The starting design was a 121-residue nanobody (VHH) directed at a BrnT family toxin from a Candidatus Gottesmanbacteria bacterium. All structures and binding effects described here came from computation, and none was measured.

Target sequence: MTLKPGIVSFDWDEGNLDKSRRKHGVTPEEAESVFSDEEGFVLPDERHSDQEERQVLFGKSDRQRHLFVVFTIRDSTVRIISARGMHRKEIVKYETIKKDTDV

Starting nanobody: QVQLVESGGGLVQAGGSLRLSCTASGYAFRRQVMAWYRQAPGKERELVAAIFPAGITIYADSVKGRFTISRDNTKNTVSLQMDSLKPEDTAVYYCNAVIWGRRGVKVENFWGQGTQVTVSS

Backbone model:
């Protein structure tokens, strides 16, 4: 869906709509909710930098899950490529950075 | 209801800088996607920059590297720092707030009255 004036949106189509639910049990709605985590943070996705600029959002969903969300910006919209639960080391990193920003 | 009040527009020489500010009053600023749009005479309104509550930013290609959007949730303020201004940046700049719904469906969309930015050569 192309961004309309006055709207920032998520780009969903057949290629990404059901992917994370099938693979990781993360619905599109839960993945989107991570973008509202004020304590979330973003790092580059080093694995795919040669085709399109991908980023990883580390954050908590509206169901209180720690999620690792791969996304890109296309045509002024957010395209979620995949979303999964964080691994244990990633959760530790998230909670450590959260403590440092609370100072 | 959400009210958006812009400030910081004006006349500036090419190469100069301006900082636009938009203060939101009312409901739930922290959950809103905040954005700046602009409209030059004879052109459609276009997105300049947007910022999510999580801090993810979106920029139009024409302003990347020159403009910086930021938000201050304690003051309910979104700002646009505009550096290296060009005459083609001349436009009315509008603050926008979107309450984000599930599956990318927005719930409500709010606009400020606009502030004029004029960049002279």
């Amino acid at each position: 869906m192309t961004l309309k004036p006055g709207i920032v949106s998520f780009d969903w189509d057949e290629g990404n709509l059901d992917k994370s639910r099938r693979k990781h049990g993360v619905t599109p709605e839960e993945a989107e909710s991570v973008f509202s985590d004020e304590e979330g943070f973003v790092l580059p996705d080093e694995r795919h930098s040669d085709q399109e600029e991908r980023q990883v959002l580390f954050g908590k969903s509206d169901r209180q899950r720690h999620l690792f969300v791969v996304f890109t910006i296309r045509d002024s919209t957010v395209r979620i490529i995949s979303a999964r639960g964080m691994h244990r080391k990633e959760i530790v990193k998230y909670e450590t950075i959260k403590k440092d920003t609370d100072v | 209801q959400v009210q958006l009040v812009e400030s910081g527009g004006g006349l500036v020489q090419a190469g100069g800088s301006l900082r636009l500010s938009c203060t939101a009053s009312g409901y739930a600023f922290r959950r809103q996607v905040m954005a700046w749009y602009r409209q030059a005479p004879g052109k459609e309104r276009e997105l300049v920059a947007a910022i999510f509550p999580a801090g993810i930013t979106i920029y139009a290609d024409s302003v990347k590297g020159r403009f910086t959007i930021s938000r201050d949730n304690t003051k309910n303020t979104v700002s646009l720092q505009m550096d290296s201004l060009k005459p083609e940046d001349t436009a009315v700049y509008y603050c926008n707030a979107v309450i984000w719904g599930r599956r990318g469906v927005k719930v409500e969309n709010f606009w400020g009255q606009g502030t004029q930015v004029t960049v002279s050569s």

Residues are numbered sequentially along each chain, without an antibody numbering scheme. The nanobody's CDR2 covered a hydrophobic patch: Phe52 lay against target Val8, Phe10, Phe35 and Val78, Ile56 against Phe35, Val42, Leu57 and Phe71, and Ile58 against Ile73 and Ser76. Nanobody Pro53 rested on target Ser36, and Ala54 made a backbone-to-backbone hydrogen bond with target Phe35.

In CDR1, Arg30 formed a salt bridge with target Glu38, and Val33 touched target Val8. In CDR3, Trp100 lay along target Val8, Ser9 and Phe10, while Arg102 reached target Glu29. Framework Tyr37 hydrogen-bonded to the backbone of target Gly6 and Ile7. Each mutant was built on the current lead, the best design up to that point, and compared with it.

## Mutant 1: positions 96, 102 and 103

Under p.Asn96Arg, p.Arg102His and p.Arg103Asn, the interface was predicted to become weaker. In CDR3, His102 gave up the arginine's contact with target Glu29 and only grazed Glu32, Asn103 stayed peripheral, and Arg96 found no stable partner. Nanobody Tyr37 also lost its hydrogen bond to target Ile7. Removing positive charge near the glutamates may have contributed, but the mutations were not tested separately.

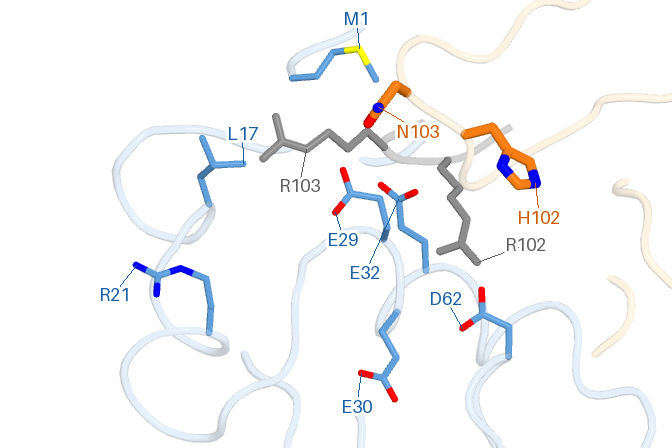
Nanobody p.Arg102His and p.Arg103Asn near target Glu29 and Glu32, with old side chains in gray, new ones in orange and target residues in blue. Only one of the repeated predictions is pictured each time, with dashes for its possible hydrogen bonds; the text follows the consensus of the predictions, so the two can differ.

## Mutant 2: positions 53, 58 and 103

The combination of p.Pro53Ala, p.Ile58Val and p.Arg103Gly underperformed the current lead in predicted binding. Ala53 kept target Ser36 and added Glu38, while the shorter Val58 exchanged target Ile73 for Val8. Gly103 barely reached the target, and nanobody Trp100 came away from target Phe10. Poorer hydrophobic coverage or the loss of proline's rigidity could account for the result.

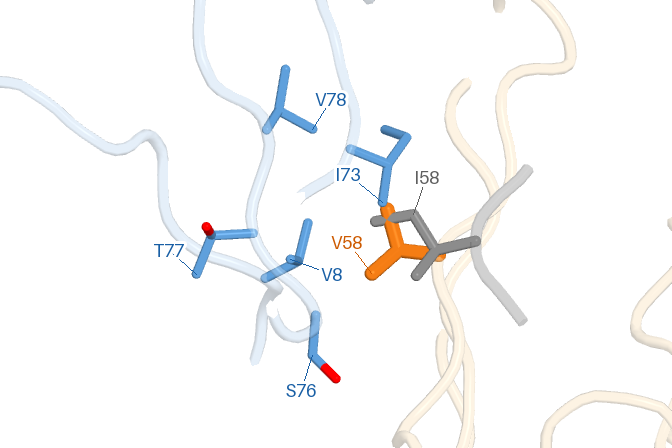
Nanobody p.Ile58Val beside target Val8, Ile73 and Ser76.

## Mutant 3: positions 30 and 52

Against the current lead, the mutant carrying p.Arg30Gln and p.Phe52Trp lost on predicted affinity. Gln30 still touched target Glu38 but, being neutral, could not keep the salt bridge. Trp52 retained target Val8, Phe35 and Val78 and lost Phe10 despite its larger ring. Either change could have been costly, and new contacts from nanobody Arg45 and Ala50 evidently did not compensate.

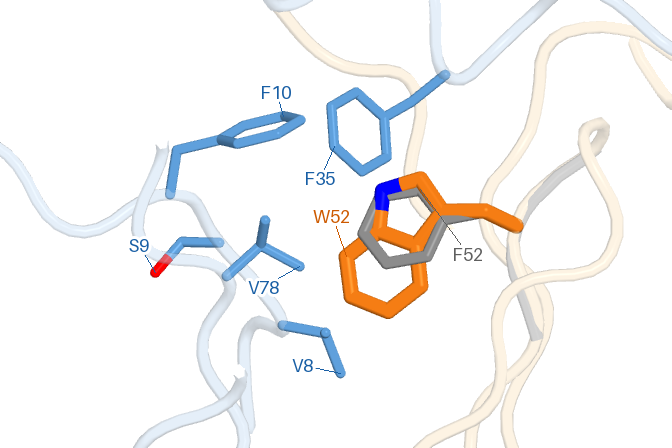
Nanobody p.Phe52Trp among target Val8, Phe10, Phe35 and Val78.

## Mutant 4: positions 33, 54 and 104

With p.Val33Ile, p.Ala54Asn and p.Gly104Ser installed, the nanobody was predicted to be a far inferior binder. The complex could not be modelled with confidence, so the new contacts were unknown. Each mutation added bulk: at Val33 beside target Val8, at Ala54 against target Phe35, and at Gly104 near target Glu32. Crowding was therefore plausible, though its location could not be established.

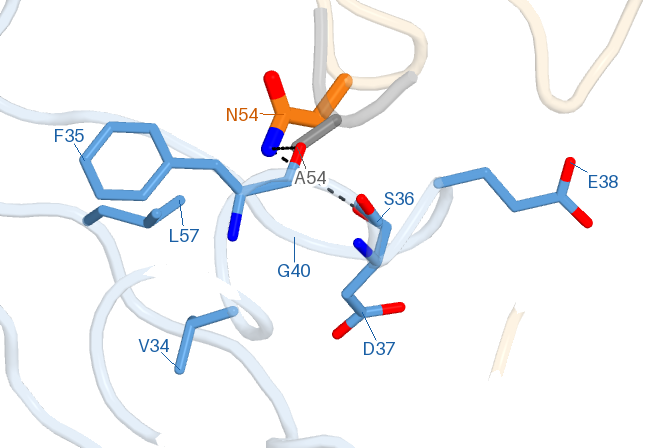
Nanobody p.Ala54Asn with target Phe35, Ser36, Glu38 and Leu57.

## Mutant 5: position 100

The single mutation p.Trp100Phe was predicted to enhance affinity. The smaller CDR3 ring kept target Val8 and Ser9 but released Phe10. Nanobody Tyr37 lost its hydrogen bond to target Gly6 and settled against Ile7, while Arg45 reached target Leu3 and Arg103 reached target Leu17. Phenylalanine may have let the surrounding residues seat more comfortably. This mutant became the current lead.

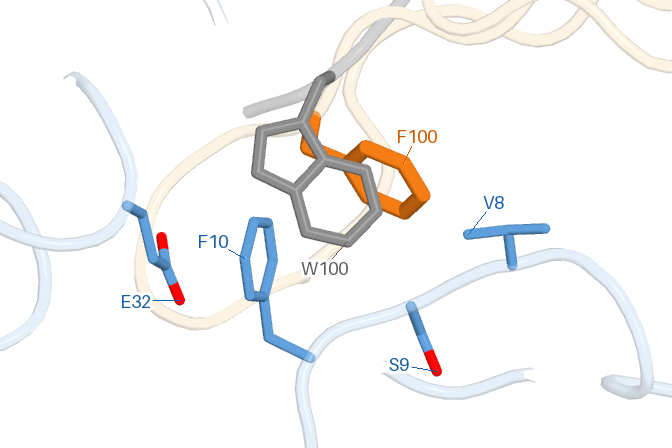
Nanobody p.Trp100Phe alongside target Val8, Ser9 and Phe10.

## Mutant 6: positions 52 and 104

The mutant with p.Phe52Trp and p.Gly104Ser, set against the current lead, was a weaker binder in the model. Trp52 touched the same target residues as phenylalanine, so its extra bulk reached nothing new. Ser104 lost the backbone hydrogen bond that glycine had made to target Glu32 in the lead. Neighbouring Arg103 lost its own bond to Glu32, and Arg102 left target Glu29. This suggested a rearranged CDR3 that a new hydrogen bond from nanobody Asn73 to target Glu38 did not offset.

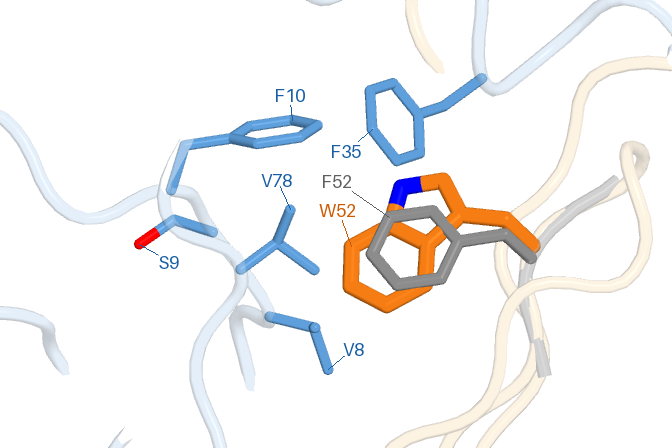
Nanobody p.Phe52Trp facing target Val8, Phe10, Phe35 and Val78.

## Mutant 7: positions 30, 100 and 102

Under p.Arg30Gln, p.Phe100Trp and p.Arg102Lys, the computed interface became weaker. Gln30 again gave up the salt bridge to target Glu38, and Lys102 only brushed target Glu29. Trp100 recovered target Phe10, but nanobody Arg45 and Trp111 lost target Leu3. The result agreed with the earlier preference for Phe100, although the other mutations may have shared the cost.

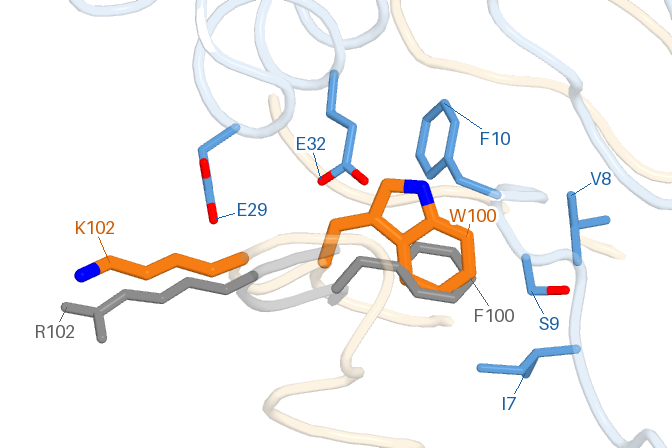
Nanobody p.Phe100Trp and p.Arg102Lys with target Val8, Phe10 and Glu29.

## Mutant 8: positions 54 and 100

The pair p.Ala54Leu and p.Phe100Tyr fell short of the current lead in predicted binding. The nanobody shifted on the target. Leu54 lost the backbone hydrogen bond to target Phe35 and lay instead against Glu38, Gly40, Phe41 and Val42. Tyr100 hydrogen-bonded to target Val8 and Ser36 and touched Phe10 and Glu32, while nanobody Ile56 lost target Leu57. Leucine may have been too large to let CDR2 sit close to the target backbone, but the tyrosine could also have driven the shift.

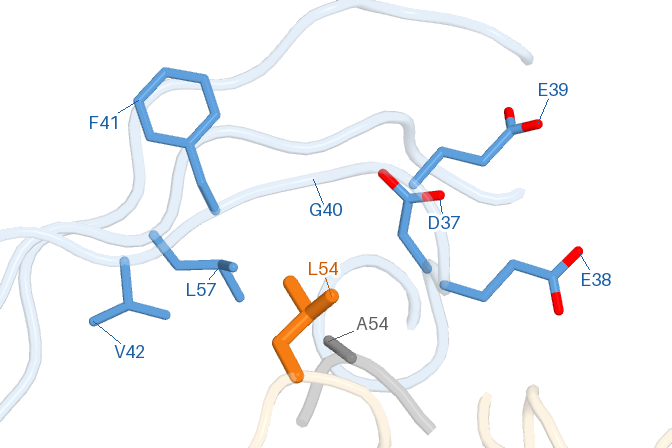
Nanobody p.Ala54Leu near target Glu38, Gly40, Phe41 and Val42.

## Mutant 9: position 33

Against the current lead, p.Val33Ser lost heavily on predicted affinity. Valine had rested on target Val8, whereas the smaller, polar serine held no stable contact. Nanobody Tyr37 traded its packing on target Ile7 for a hydrogen bond to Gly6, and the backbones of Arg103 and Gly104 both lost their bonds to target Glu32. The branched side chain probably supported neighbouring parts of the nanobody as well as covering Val8.

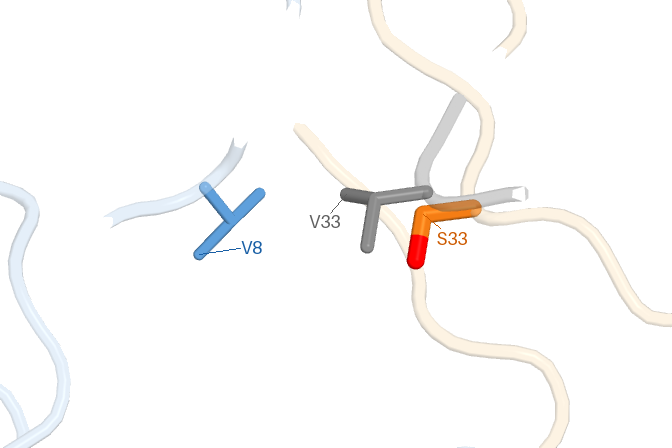
Nanobody p.Val33Ser next to target Val8.

## Mutant 10: positions 56 and 102

With p.Ile56Val and p.Arg102Pro installed, the nanobody was predicted to be a superior binder. Val56 kept target Phe35 and Phe71 but lost Val42 and Leu57, and nanobody Ala54 took up the contact with target Leu57. Pro102 still touched target Glu29, so that contact did not require a positive charge. A snugger CDR2 or a stiffer CDR3 might have outweighed the losses, which included the bond from nanobody Gly104 to target Glu32. Both mutations were carried forward.

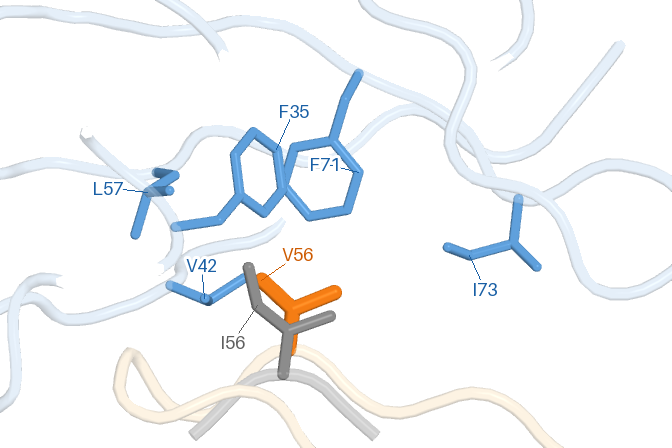
Nanobody p.Ile56Val among target Phe35, Val42, Leu57 and Phe71.

## Mutant 11: positions 98 and 106

Together, p.Val98Phe and p.Lys106Arg were predicted to be affinity-enhancing. In CDR3, Val98 had made no lasting contact, but the phenylalanine reached target Val8. Arg106 lay against target Ile7, which lysine had only skimmed, and nanobody Phe100 gained target Phe10. Fuller coverage of this largely nonpolar stretch probably outweighed the loss of a salt bridge between nanobody Arg103 and target Glu29. The double mutant became the current lead.

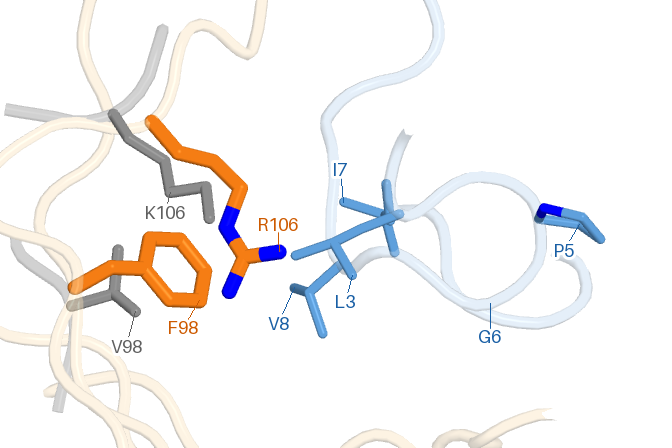
Nanobody p.Val98Phe and p.Lys106Arg beside target Gly6, Ile7 and Val8.

## Mutant 12: positions 57, 108 and 109

The mutant with p.Thr57Leu, p.Glu108Asn and p.Asn109Glu, set against the current lead, was a stronger binder in the model. CDR2 position 57 only grazed target Ile73 before and after, and neither CDR3 position held a stable contact. Nanobody Phe52 lost target Phe10. The contacts did not explain the gain, and all three mutations were carried forward.

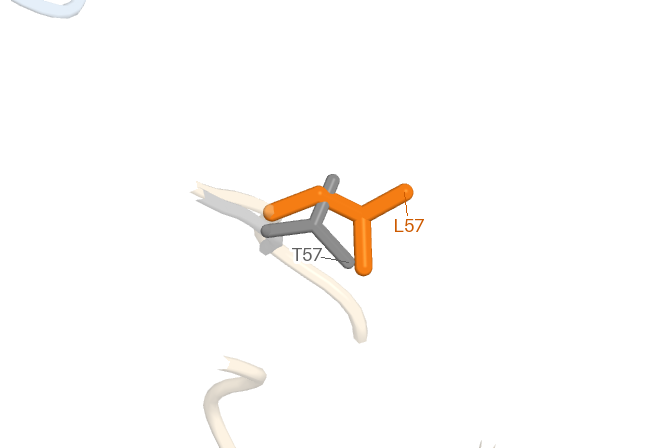
Nanobody p.Thr57Leu, with no target residue close enough to be drawn.

## Mutant 13: positions 33, 99 and 103

Under p.Val33Thr, p.Ile99Thr and p.Arg103Gly, the predicted interface became neither clearly stronger nor clearly weaker. Val33 by then only skimmed target Val8, and Thr33 lost that light touch. Position 99 stayed off the target, and Gly103 grazed target Glu29 as arginine had. Threonine may have been tolerated where serine was not because it kept valine's branched shape, or because nanobody Phe98 now covered Val8. The lead was unchanged.

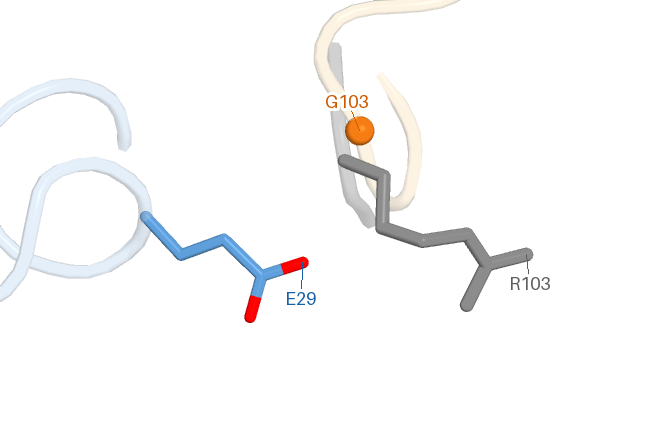
Nanobody p.Arg103Gly near target Glu29.

## Mutant 14: positions 32, 33 and 103

The set p.Gln32Lys, p.Val33Thr and p.Arg103Gly roughly matched the current lead in predicted binding. Neither Lys32 nor Thr33 in CDR1 made a lasting contact, and Gly103 lightly touched target Glu29 and Glu32. This again suggested that the Arg103 side chain contributed little in this background. The mutations were not kept.

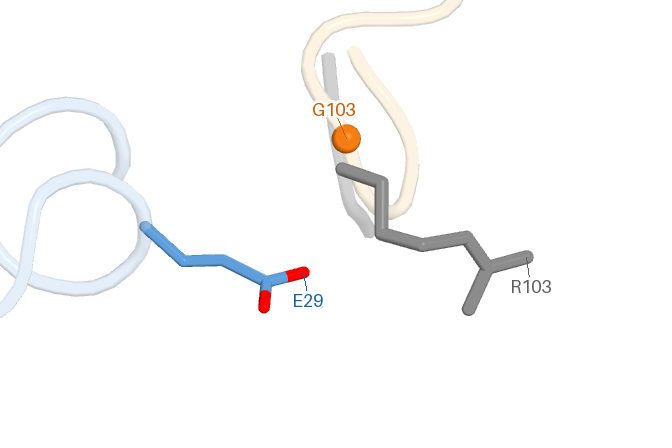
Nanobody p.Arg103Gly with target Glu29.

## Mutant 15: position 53

Against the current lead, p.Pro53His lost by a wide margin on predicted affinity. His53 kept target Ser36 and gained a hydrogen bond to Glu38, but nanobody Arg30 lost its packing against that same glutamate. Histidine may have competed with Arg30, and replacing proline may also have loosened CDR2.

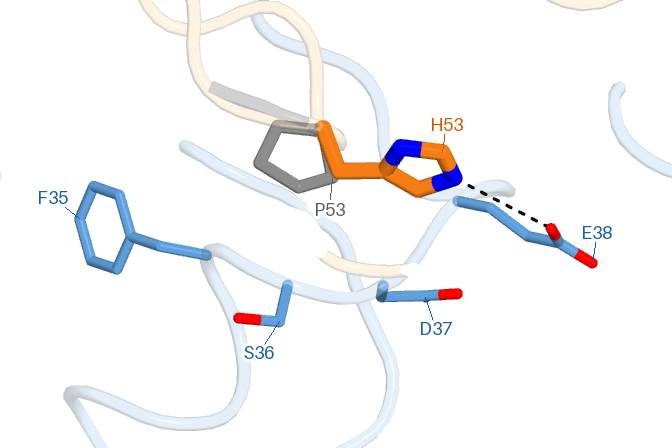
Nanobody p.Pro53His beside target Ser36 and Glu38.

## Mutant 16: positions 52 and 54

With p.Phe52Tyr and p.Ala54His installed, the nanobody was expected to be a much poorer binder. No reliable binding pose emerged. Tyrosine would have brought a hydroxyl into the nonpolar site formed by target Val8, Phe35 and Val78, and histidine would have put a ring where alanine sat tightly against target Phe35 and Leu57. Either could have disrupted the fit.

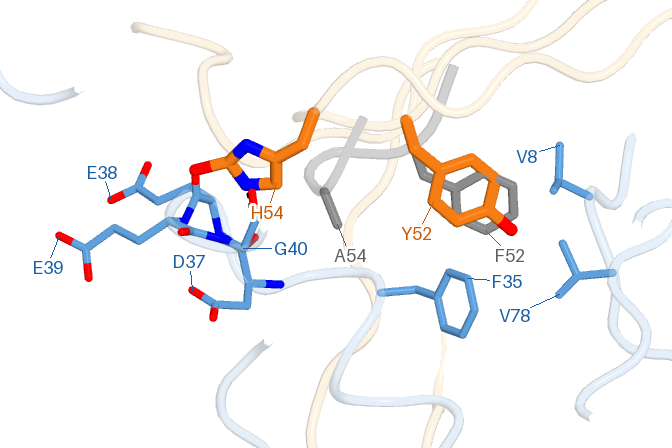
Nanobody p.Phe52Tyr and p.Ala54His with target Val8, Phe35, Glu38 and Val78.

## The final design

Mutant 12 was the best design overall, with a confidently modelled interface and far better predicted binding than the start. It carried p.Ile56Val, p.Thr57Leu, p.Val98Phe, p.Trp100Phe, p.Arg102Pro, p.Lys106Arg, p.Glu108Asn and p.Asn109Glu.

Final nanobody: QVQLVESGGGLVQAGGSLRLSCTASGYAFRRQVMAWYRQAPGKERELVAAIFPAGVLIYADSVKGRFTISRDNTKNTVSLQMDSLKPEDTAVYYCNAFIFGPRGVRVNEFWGQGTQVTVSS

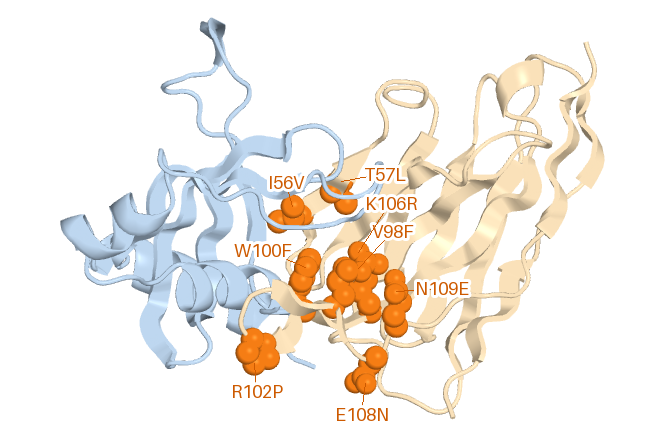
The final complex, with the target in pale blue, the nanobody in pale orange and side chains that differ from the start as orange spheres.

## What the target favored

The predictions favored close-fitting hydrophobic coverage of two neighbouring target surfaces. Along the loop from Ile7 to Phe10, they favored nanobody Phe98 and Phe100, with Arg106 against Ile7, though only Phe100 was tested alone. Around target Phe35, they favored a compact CDR2: Phe52 bridging to Val8 and Val78, a rigid Pro53, a small Ala54 making the backbone hydrogen bond, and aliphatic Val56 and Ile58 against Phe71 and Ile73. At the edge, the best designs kept the salt bridge from nanobody Arg30 to target Glu38, whereas arginines at 102 and 103 could be replaced.

The predictions argued against serine at nanobody position 33 and histidine at 53, each very costly alone. Every mutant that enlarged position 52, 54 or 104 also fared worse, although always in combination with other mutations. Extra bulk or an extra hydrogen bond was no sure gain when it disturbed the contacts around it.